A nanobody against a DUF1871 domain-containing protein from Acinetobacter pragensis

The nanobody covered a surface of this DUF1871 domain-containing protein where helices and neighbouring loops placed acidic side chains around a hydrophobic patch. All structures and binding effects described here were computed, and none was measured.

Target sequence: MILKIYDPFYEASMNSEERSELFIQQIQNVLLHDWDPLNIRKNSSMQDEYDAYIVDVLDILEDENATAAEIAHCLQEIEHEFLGLKKPTDRAEKAAAKIWQHFENFIA

Starting nanobody: QVQLVESGGGLVQAGGSLRLSCAASGFTRIPRGAAWYRQAPGKEREWVAAILTKSGYTKYADSVKGRFTISRDNAKNTVYLQMNSLKPEDTAVYYCYVPSSRRYWGQGTQVTVSA

Predicted starting complex, target first:
Amino acid sequence: MILKIYDPFYEASMNSEERSELFIQQIQNVLLHDWDPLNIRKNSSMQDEYDAYIVDVLDILEDENATAAEIAHCLQEIEHEFLGLKKPTDRAEKAAAKIWQHFENFIA
Amino acid sequence: QVQLVESGGGLVQAGGSLRLSCAASGFTRIPRGAAWYRQAPGKEREWVAAILTKSGYTKYADSVKGRFTISRDNAKNTVYLQMNSLKPEDTAVYYCYVPSSRRYWGQGTQVTVSA
């Protein structure tokens, strides 16, 4: 379902490719602005650094049994195993919840 | 089949230097980056450093910051760990790690730092 906070004619005029591109941009924005475990969002040369993880999120969402918790666990594994970030935070969980909200809007 | 092969370990006196290599082959997709881990006898495996493939951004454990440098040669599909000012507590087996859909580990290379 398209939220009423958007221009209703803008959302209604989008084809499926445009809707998919918007959703991918929403994931990208969440990873960079809400997740951002390396604090790189102000570095103009690194704005696409997290784009490789969009595929990981989309792979999770292809499963009909997908959950926001699975997205959070994926982001936590990147933080802990690859990036060596050991301090507990709710960053991955908050980012996953936002991605999940975008996903629900996308499939509505 | 994916393979990660570490090399460059050995015995060195404290204050010395070693350069480790991790040669990668068999990947069907470009890895997001690479990391080094180490494991001393009787201790758990410890994250040491990481490098991101796209930007070359590097990150280090506090215990090695300023002494170790991770780098990558994309033409050779090889990741390096330059270890300077080595201390006896750096003695460990060093492992290369590549984050992918299947987490890949090398077999390890021994580094021994004598007093």

Residues are numbered sequentially along each chain, not by an antibody scheme. The patch included the target's Leu38, Met46, Phe82 and Leu83, flanked by its Asp48, Glu49, Asp56, Glu77 and Glu81. The nanobody met it with all three CDRs and with framework residues Tyr37 and Trp47. Every mutation was in the nanobody, and each variant was compared with the template, the best design up to that point.

The first variant combined S55T and P99F. Ser55, in CDR2, had rested against the target's Met46 and hydrogen-bonded to its Glu49, while Pro99, in CDR3, lay on its Phe82. The pair was predicted to be severely damaging, and no reliable pose emerged. Both replacements added bulk, so crowding at either site was a possible cause.

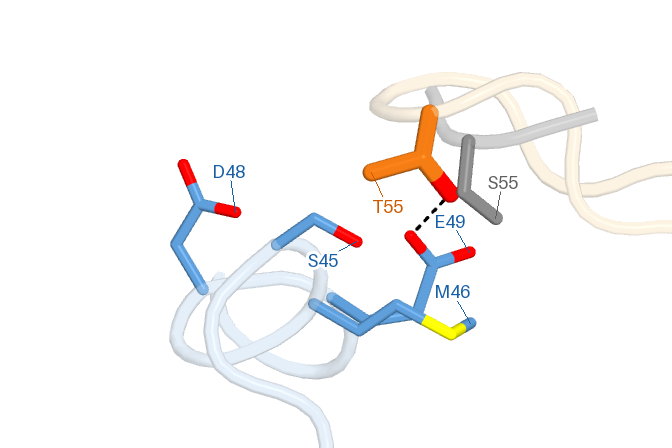
S55T near the target's Met46, Asp48 and Glu49, with the old side chain gray, the new one orange and target residues blue. Only one of the repeated predictions is pictured each time, with dashes for its possible hydrogen bonds; the text follows the consensus of the predictions, so the two can differ.

Next came G33E with Y57F. Gly33, in CDR1, had only grazed the target's Phe82, and Tyr57, in CDR2, covered its Leu38 and Met46. The modelled interaction got much weaker, leaving no dependable placement. A glutamate beside a hydrophobic ring on an acidic surface seemed more suspect than a lost hydroxyl, but the two were not separated.

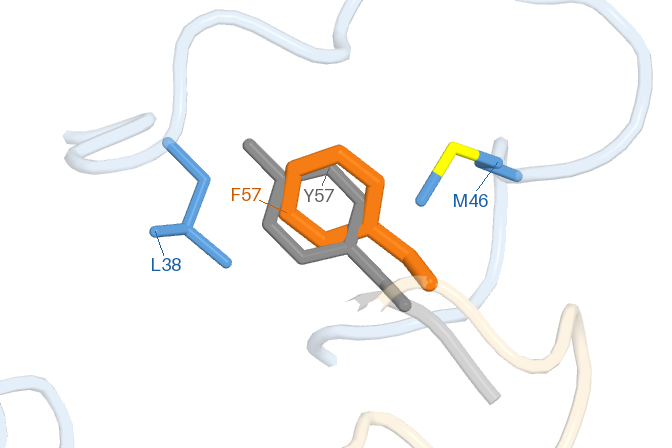
Y57F beside the target's Leu38 and Met46.

K54R changed a CDR2 lysine that had leaned on the target's Asp48 and formed a salt bridge with it. It was predicted to be tolerated, without gain, and the template stayed. Arginine kept the salt bridge, suggesting that either long, positive side chain served.

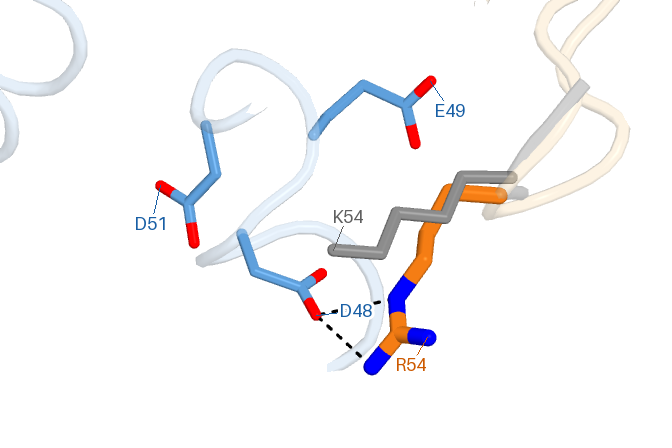
K54R with the target's Asp48, Glu49 and Asp51.

S55L was paired with Y97W. Ser55 had bonded to the target's Glu49, and Tyr97, in CDR3, had lain across its Glu81 and Phe82, hydrogen-bonding to the former. This variant was far less likely to bind, by the model, and had no convincing pose. Leucine lacked serine's hydroxyl and tryptophan needed more room; either could have mattered.

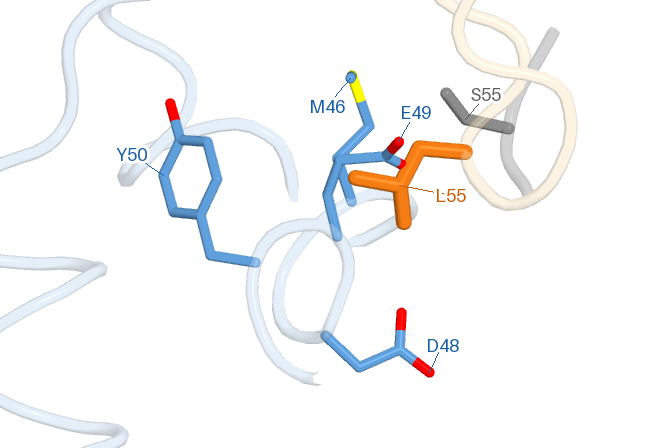
S55L laid onto the template's pose, near the target's Met46, Asp48, Glu49 and Tyr50.

R32F and K54Y replaced two basic residues. Arg32, in CDR1, had touched the target's Ala52 and Tyr53 and paired with its Asp56, as Lys54 did with its Asp48. A weaker binder was expected. Phe32 found no lasting contact, whereas Tyr54 spread over the target's Asp48, Glu49, Asp51 and Ala52 and made a backbone hydrogen bond with Glu49. That packing apparently could not repay the lost salt bridges.

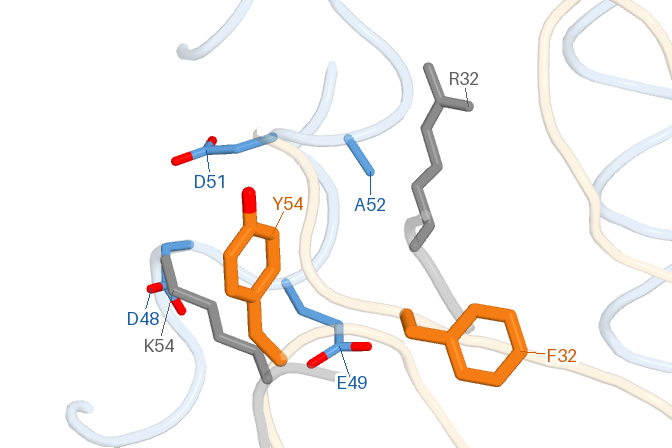
R32F and K54Y, with the old binder laid onto the new pose, near the target's Asp48, Glu49, Asp51 and Ala52.

In CDR3, Y97K and R103W came together. Tyr97 had contacted the target's Glu81 and Phe82, and Arg103 had formed salt bridges with its Glu77 and Glu81. They were predicted to destabilize the complex greatly, and the nanobody could not be placed reliably. The positive charge had moved from between glutamates to beside a hydrophobic ring, probably a poor exchange.

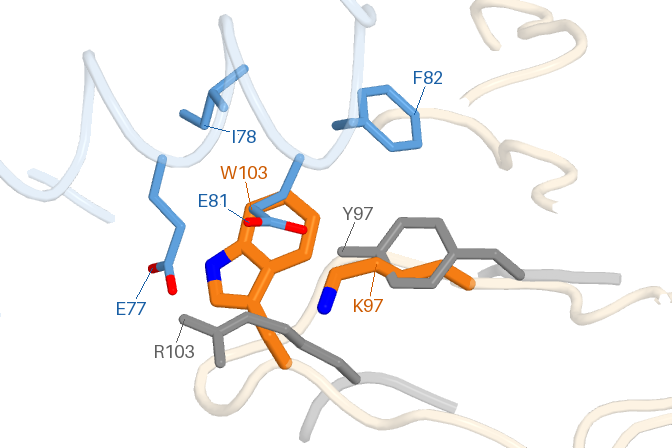
Y97K and R103W with the target's Glu77, Ile78, Glu81 and Phe82.

A35Y and Y97H altered Ala35, in CDR1, and Tyr97, both of which had touched the target's Phe82. The modelled interaction weakened sharply, with no trustworthy pose. Tyrosine may have overfilled the space alanine occupied, or histidine may have been too polar for this patch.

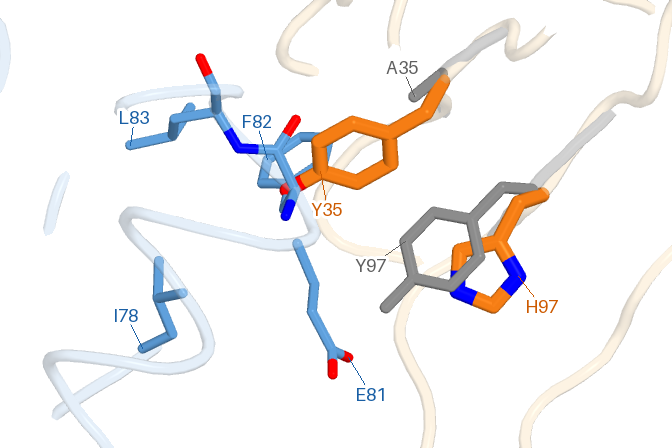
A35Y and Y97H laid onto the template's pose, near the target's Ile78, Glu81, Phe82 and Leu83.

Another variant carried L52I and R103H. Leu52, in CDR2, had sat against the target's Glu49 and Phe82, and Arg103 had bridged its Glu77 and Glu81. The prediction was heavily damaging, and the pose was unresolved. Histidine, shorter and mostly neutral, was unlikely to reproduce those bridges, while isoleucine moved a branch closer to the backbone.

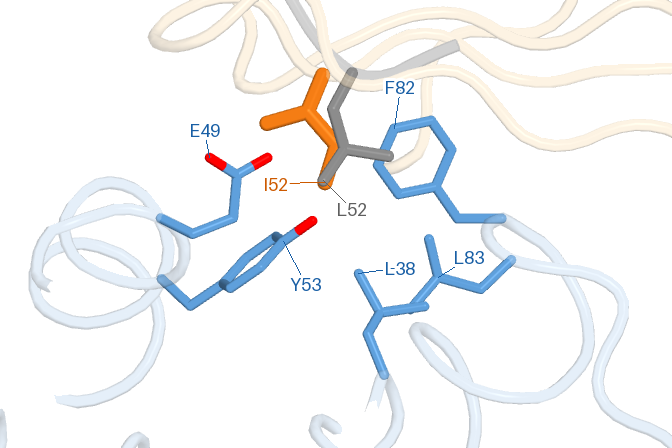
L52I among the target's Leu38, Glu49, Tyr53, Phe82 and Leu83.

L52I was then combined with R103Y, replacing the same leucine on the target's Phe82 and the same arginine between its glutamates. A much weaker binder was expected, again without a credible pose. Since both variants contained isoleucine and lacked the arginine, the blame could not be divided.

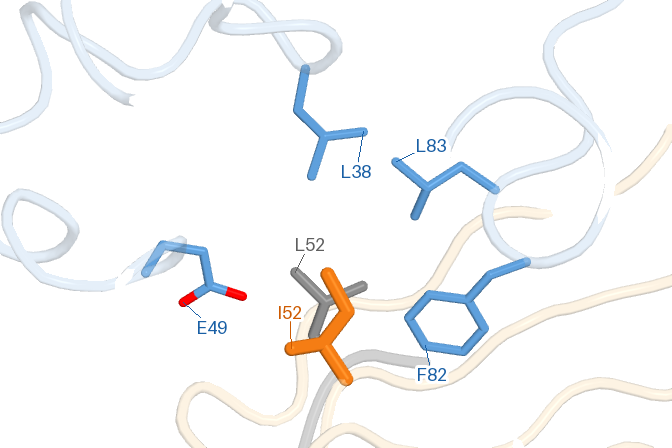
L52I with the target's Leu38, Glu49, Phe82 and Leu83.

A50V and Y57W both lay in CDR2, where Ala50 had touched the target's Phe82 and Tyr57 its Leu38 and Met46. The pair was predicted to be advantageous and became the template. The larger side chains kept the same partners, and the nanobody's Arg32 now reached Phe82. Its Ser55 lost the backbone hydrogen bond to the target's Glu49, and its Tyr97 let go of Glu81. Fuller hydrophobic coverage plausibly outweighed these losses, though neither mutation could claim the credit alone.

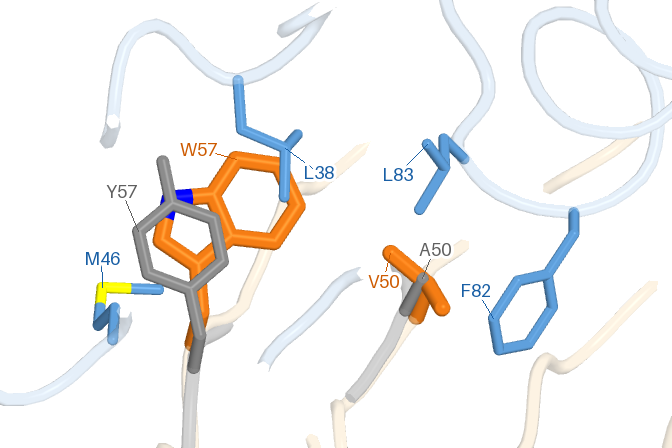
A50V and Y57W against the target's Leu38, Met46, Phe82 and Leu83.

Y97I replaced a tyrosine that now rested only on the target's Phe82. The modelled interaction got weaker. Isoleucine still touched that ring, but the nanobody's Arg32 gave up the target's Tyr53, Phe82 and Asp56 for a hydrogen bond to the backbone of Asp48. The cost may have come from this rearrangement and its lost salt bridge.

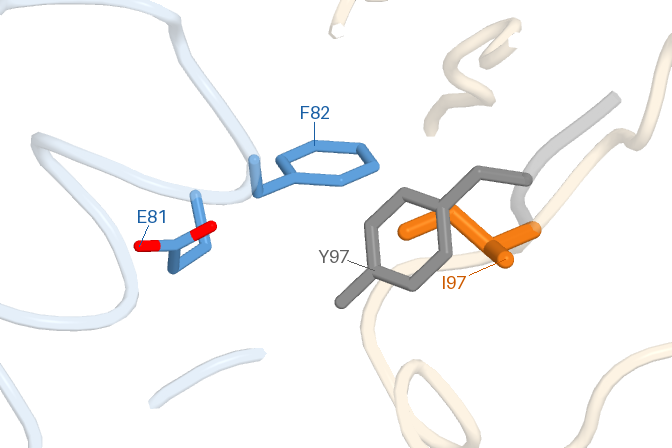
Y97I beside the target's Glu81 and Phe82.

A35S added a hydroxyl to an alanine that, in this template, just brushed the target's Phe82. The variant was less likely to bind, by the model, although serine hydrogen-bonded to the Phe82 backbone. Perhaps the bond did not repay stripping water from a hydroxyl in hydrophobic surroundings.

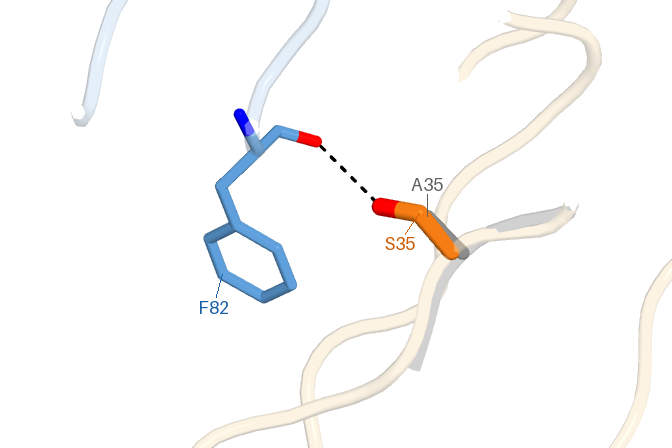
A35S next to the target's Phe82.

Y97L and P99A changed two CDR3 residues that had both lain on the target's Phe82. Together they were predicted to destabilize the complex substantially. Both replacements still touched the ring, while the nanobody's Arg32 slipped off it. Losing proline may have loosened the loop, but the contacts did not explain so large an effect.

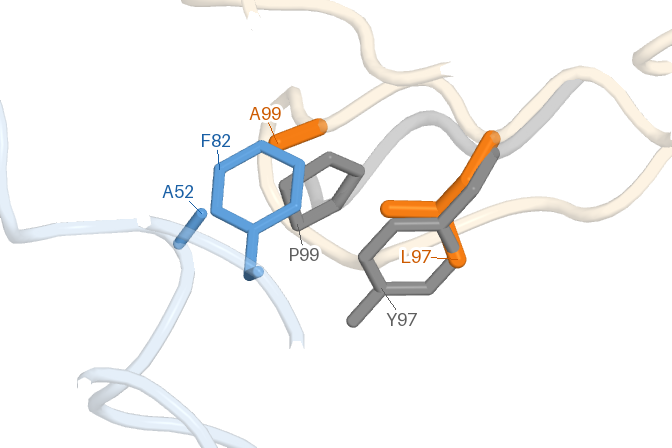
Y97L and P99A, with the old binder laid onto the new pose, near the target's Ala52 and Phe82.

L52M came with P99D. Leu52 had contacted the target's Glu49 and Phe82, and Pro99 its Phe82. This was expected to be a stronger binder, and both mutations entered the template. Methionine kept leucine's partners, and aspartate stayed on Phe82 while adding a hydrogen bond to the target's Tyr53; the nanobody's Arg32 left Phe82. The new bond, methionine's flexibility, or both may have helped.

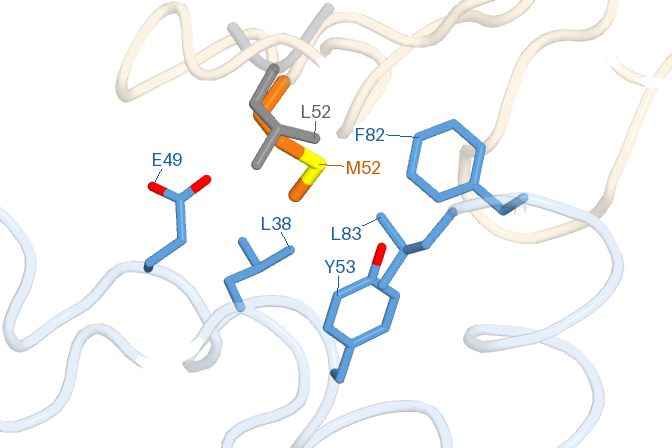
L52M among the target's Leu38, Glu49, Tyr53, Phe82 and Leu83.

V50A and M52F followed. Val50 had by now covered the target's Phe82 and Leu83, and Met52 its Glu49 and Phe82. The combination was predicted to be damaging. Phe52 additionally reached the target's Leu38, but Ala50 lost Leu83, and the nanobody's Ala35 and Lys59 lost the target's Phe82 and Leu85, respectively. A smaller residue beside a rigid ring probably fitted the patch less evenly.

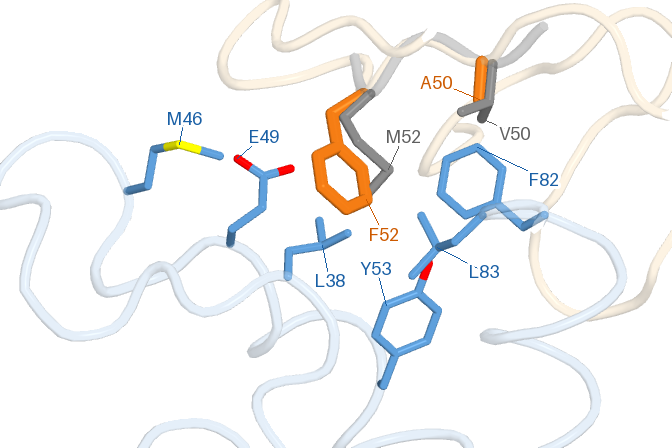
V50A and M52F with the target's Leu38, Glu49, Phe82 and Leu83.

Y97L was then made alone, replacing a tyrosine that in this template lay on the target's Glu81 and Phe82. The modelled interaction got stronger, and leucine was carried forward. It kept both contacts, while the nanobody's Arg29, in CDR1, gained salt bridges to the target's Asp56 and Asp59, and its Arg103 settled against Glu81. The smaller side chain may have let the nanobody seat better. The earlier loss with Y97L therefore seemed to reflect P99A or the different template.

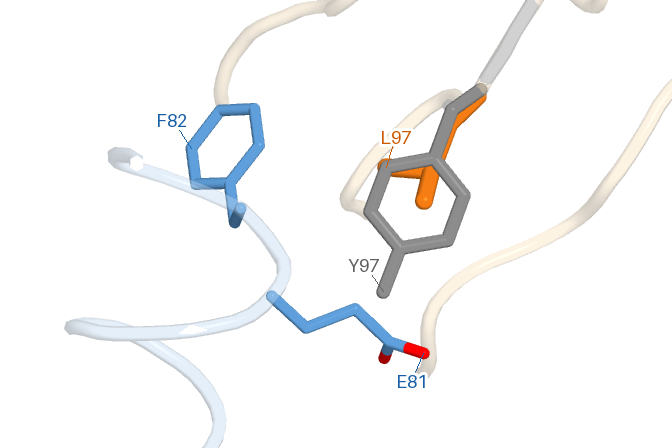
Y97L beside the target's Glu81 and Phe82.

I51V was paired with L97F. Ile51, in CDR2, had scarcely reached the target's Phe82, whereas Leu97 rested on its Glu81 and Phe82. A weaker binder was expected. The new residues kept those contacts, but the nanobody's Arg103 and Trp105 came away from Glu81, breaking a salt bridge. The larger ring may have displaced them, though I51V could have contributed.

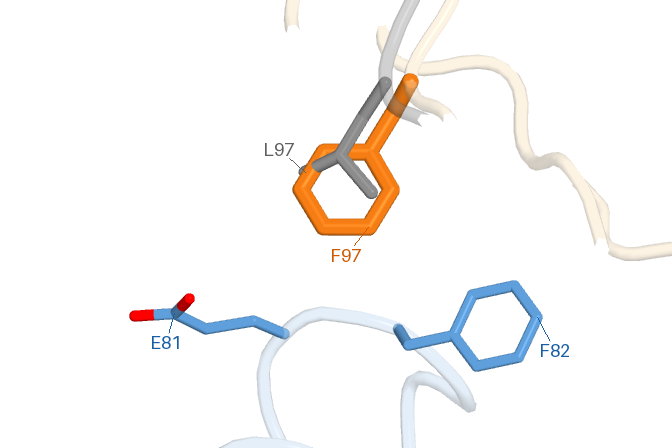
L97F beside the target's Glu81 and Phe82.

V50I lengthened a valine that here touched the target's Phe82. It was predicted to destabilize the complex. Isoleucine also reached the target's Leu83, and the nanobody's Tyr37 gained a hydrogen bond to the His80 backbone. These added contacts did not explain the loss; overpacking was one possibility.

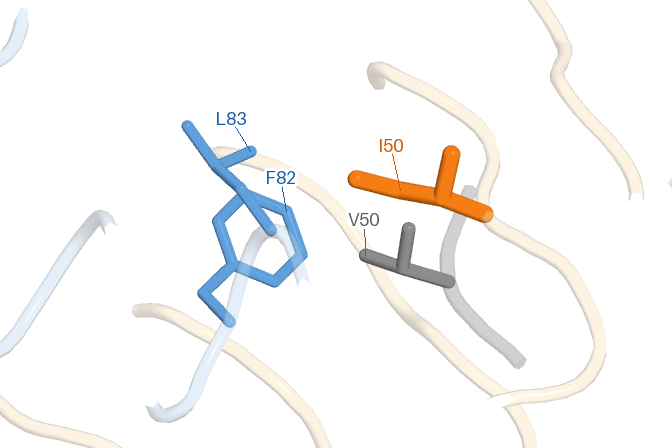
V50I against the target's Phe82 and Leu83.

K54Y and L97Y replaced the lysine paired with the target's Asp48 and the leucine on its Glu81 and Phe82. The variant was much less likely to bind, by the model. Tyr54 merely skimmed the target's Glu49, and Tyr97 kept only Phe82. The nanobody's Arg29 lost its salt bridges and its Arg103 no longer lay against Glu77, so poorer charge pairing across the interface was the likely cause.

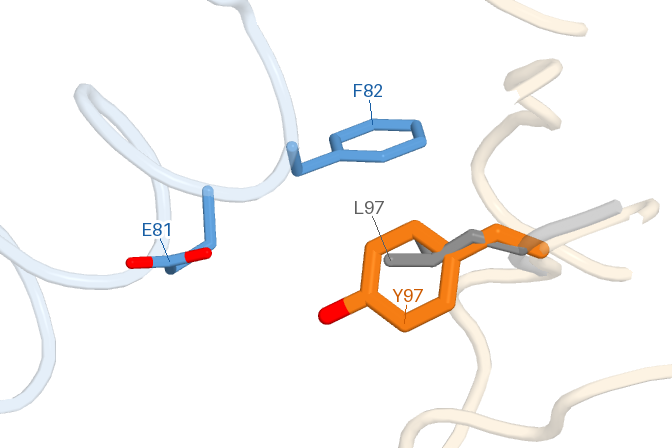
L97Y beside the target's Glu81 and Phe82.

The best design overall carried A50V, L52M, Y57W, Y97L and P99D. It was expected to be a far stronger binder than the starting nanobody, and its interface was modelled with confidence.

Final nanobody: QVQLVESGGGLVQAGGSLRLSCAASGFTRIPRGAAWYRQAPGKEREWVAVIMTKSGWTKYADSVKGRFTISRDNAKNTVYLQMNSLKPEDTAVYYCLVDSSRRYWGQGTQVTVSA

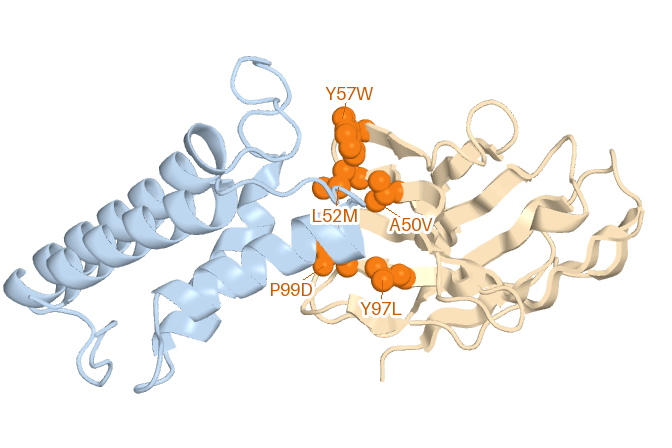
The whole final complex, with the target pale blue, the nanobody pale orange and side chains that differ from the start as orange spheres.

For this target, the predictions favored a close, moderately sized hydrophobic fit around its Phe82, supplied by the nanobody's Ala35, Val50, Met52 and Leu97, with Trp57 covering the target's Leu38. Shape mattered: on their respective templates, isoleucine did worse than valine at 50, and at 97 leucine improved on tyrosine while isoleucine did not. The nanobody's Tyr37 and Trp47, never varied, hydrogen-bonded to the backbone of the target's Glu81 and Phe82. Its Ser55 and Asp99 offered short polar side chains to the target's Glu49 and Tyr53.

Around that core, the predictions favored long, positive side chains: Arg29 and Arg32 facing the target's Asp56, with Arg29 also reaching Asp59; lysine or arginine at 54 facing Asp48; and Arg103 between Glu77 and Glu81. They argued against a hydroxyl at 35 and, on the weaker evidence of paired mutations, against enlarging Ser55, putting large residues at 33 or 35, or trading the basic residues for aromatic ones. An extra contact was not in itself a predicted gain, particularly when a salt bridge was lost along the way.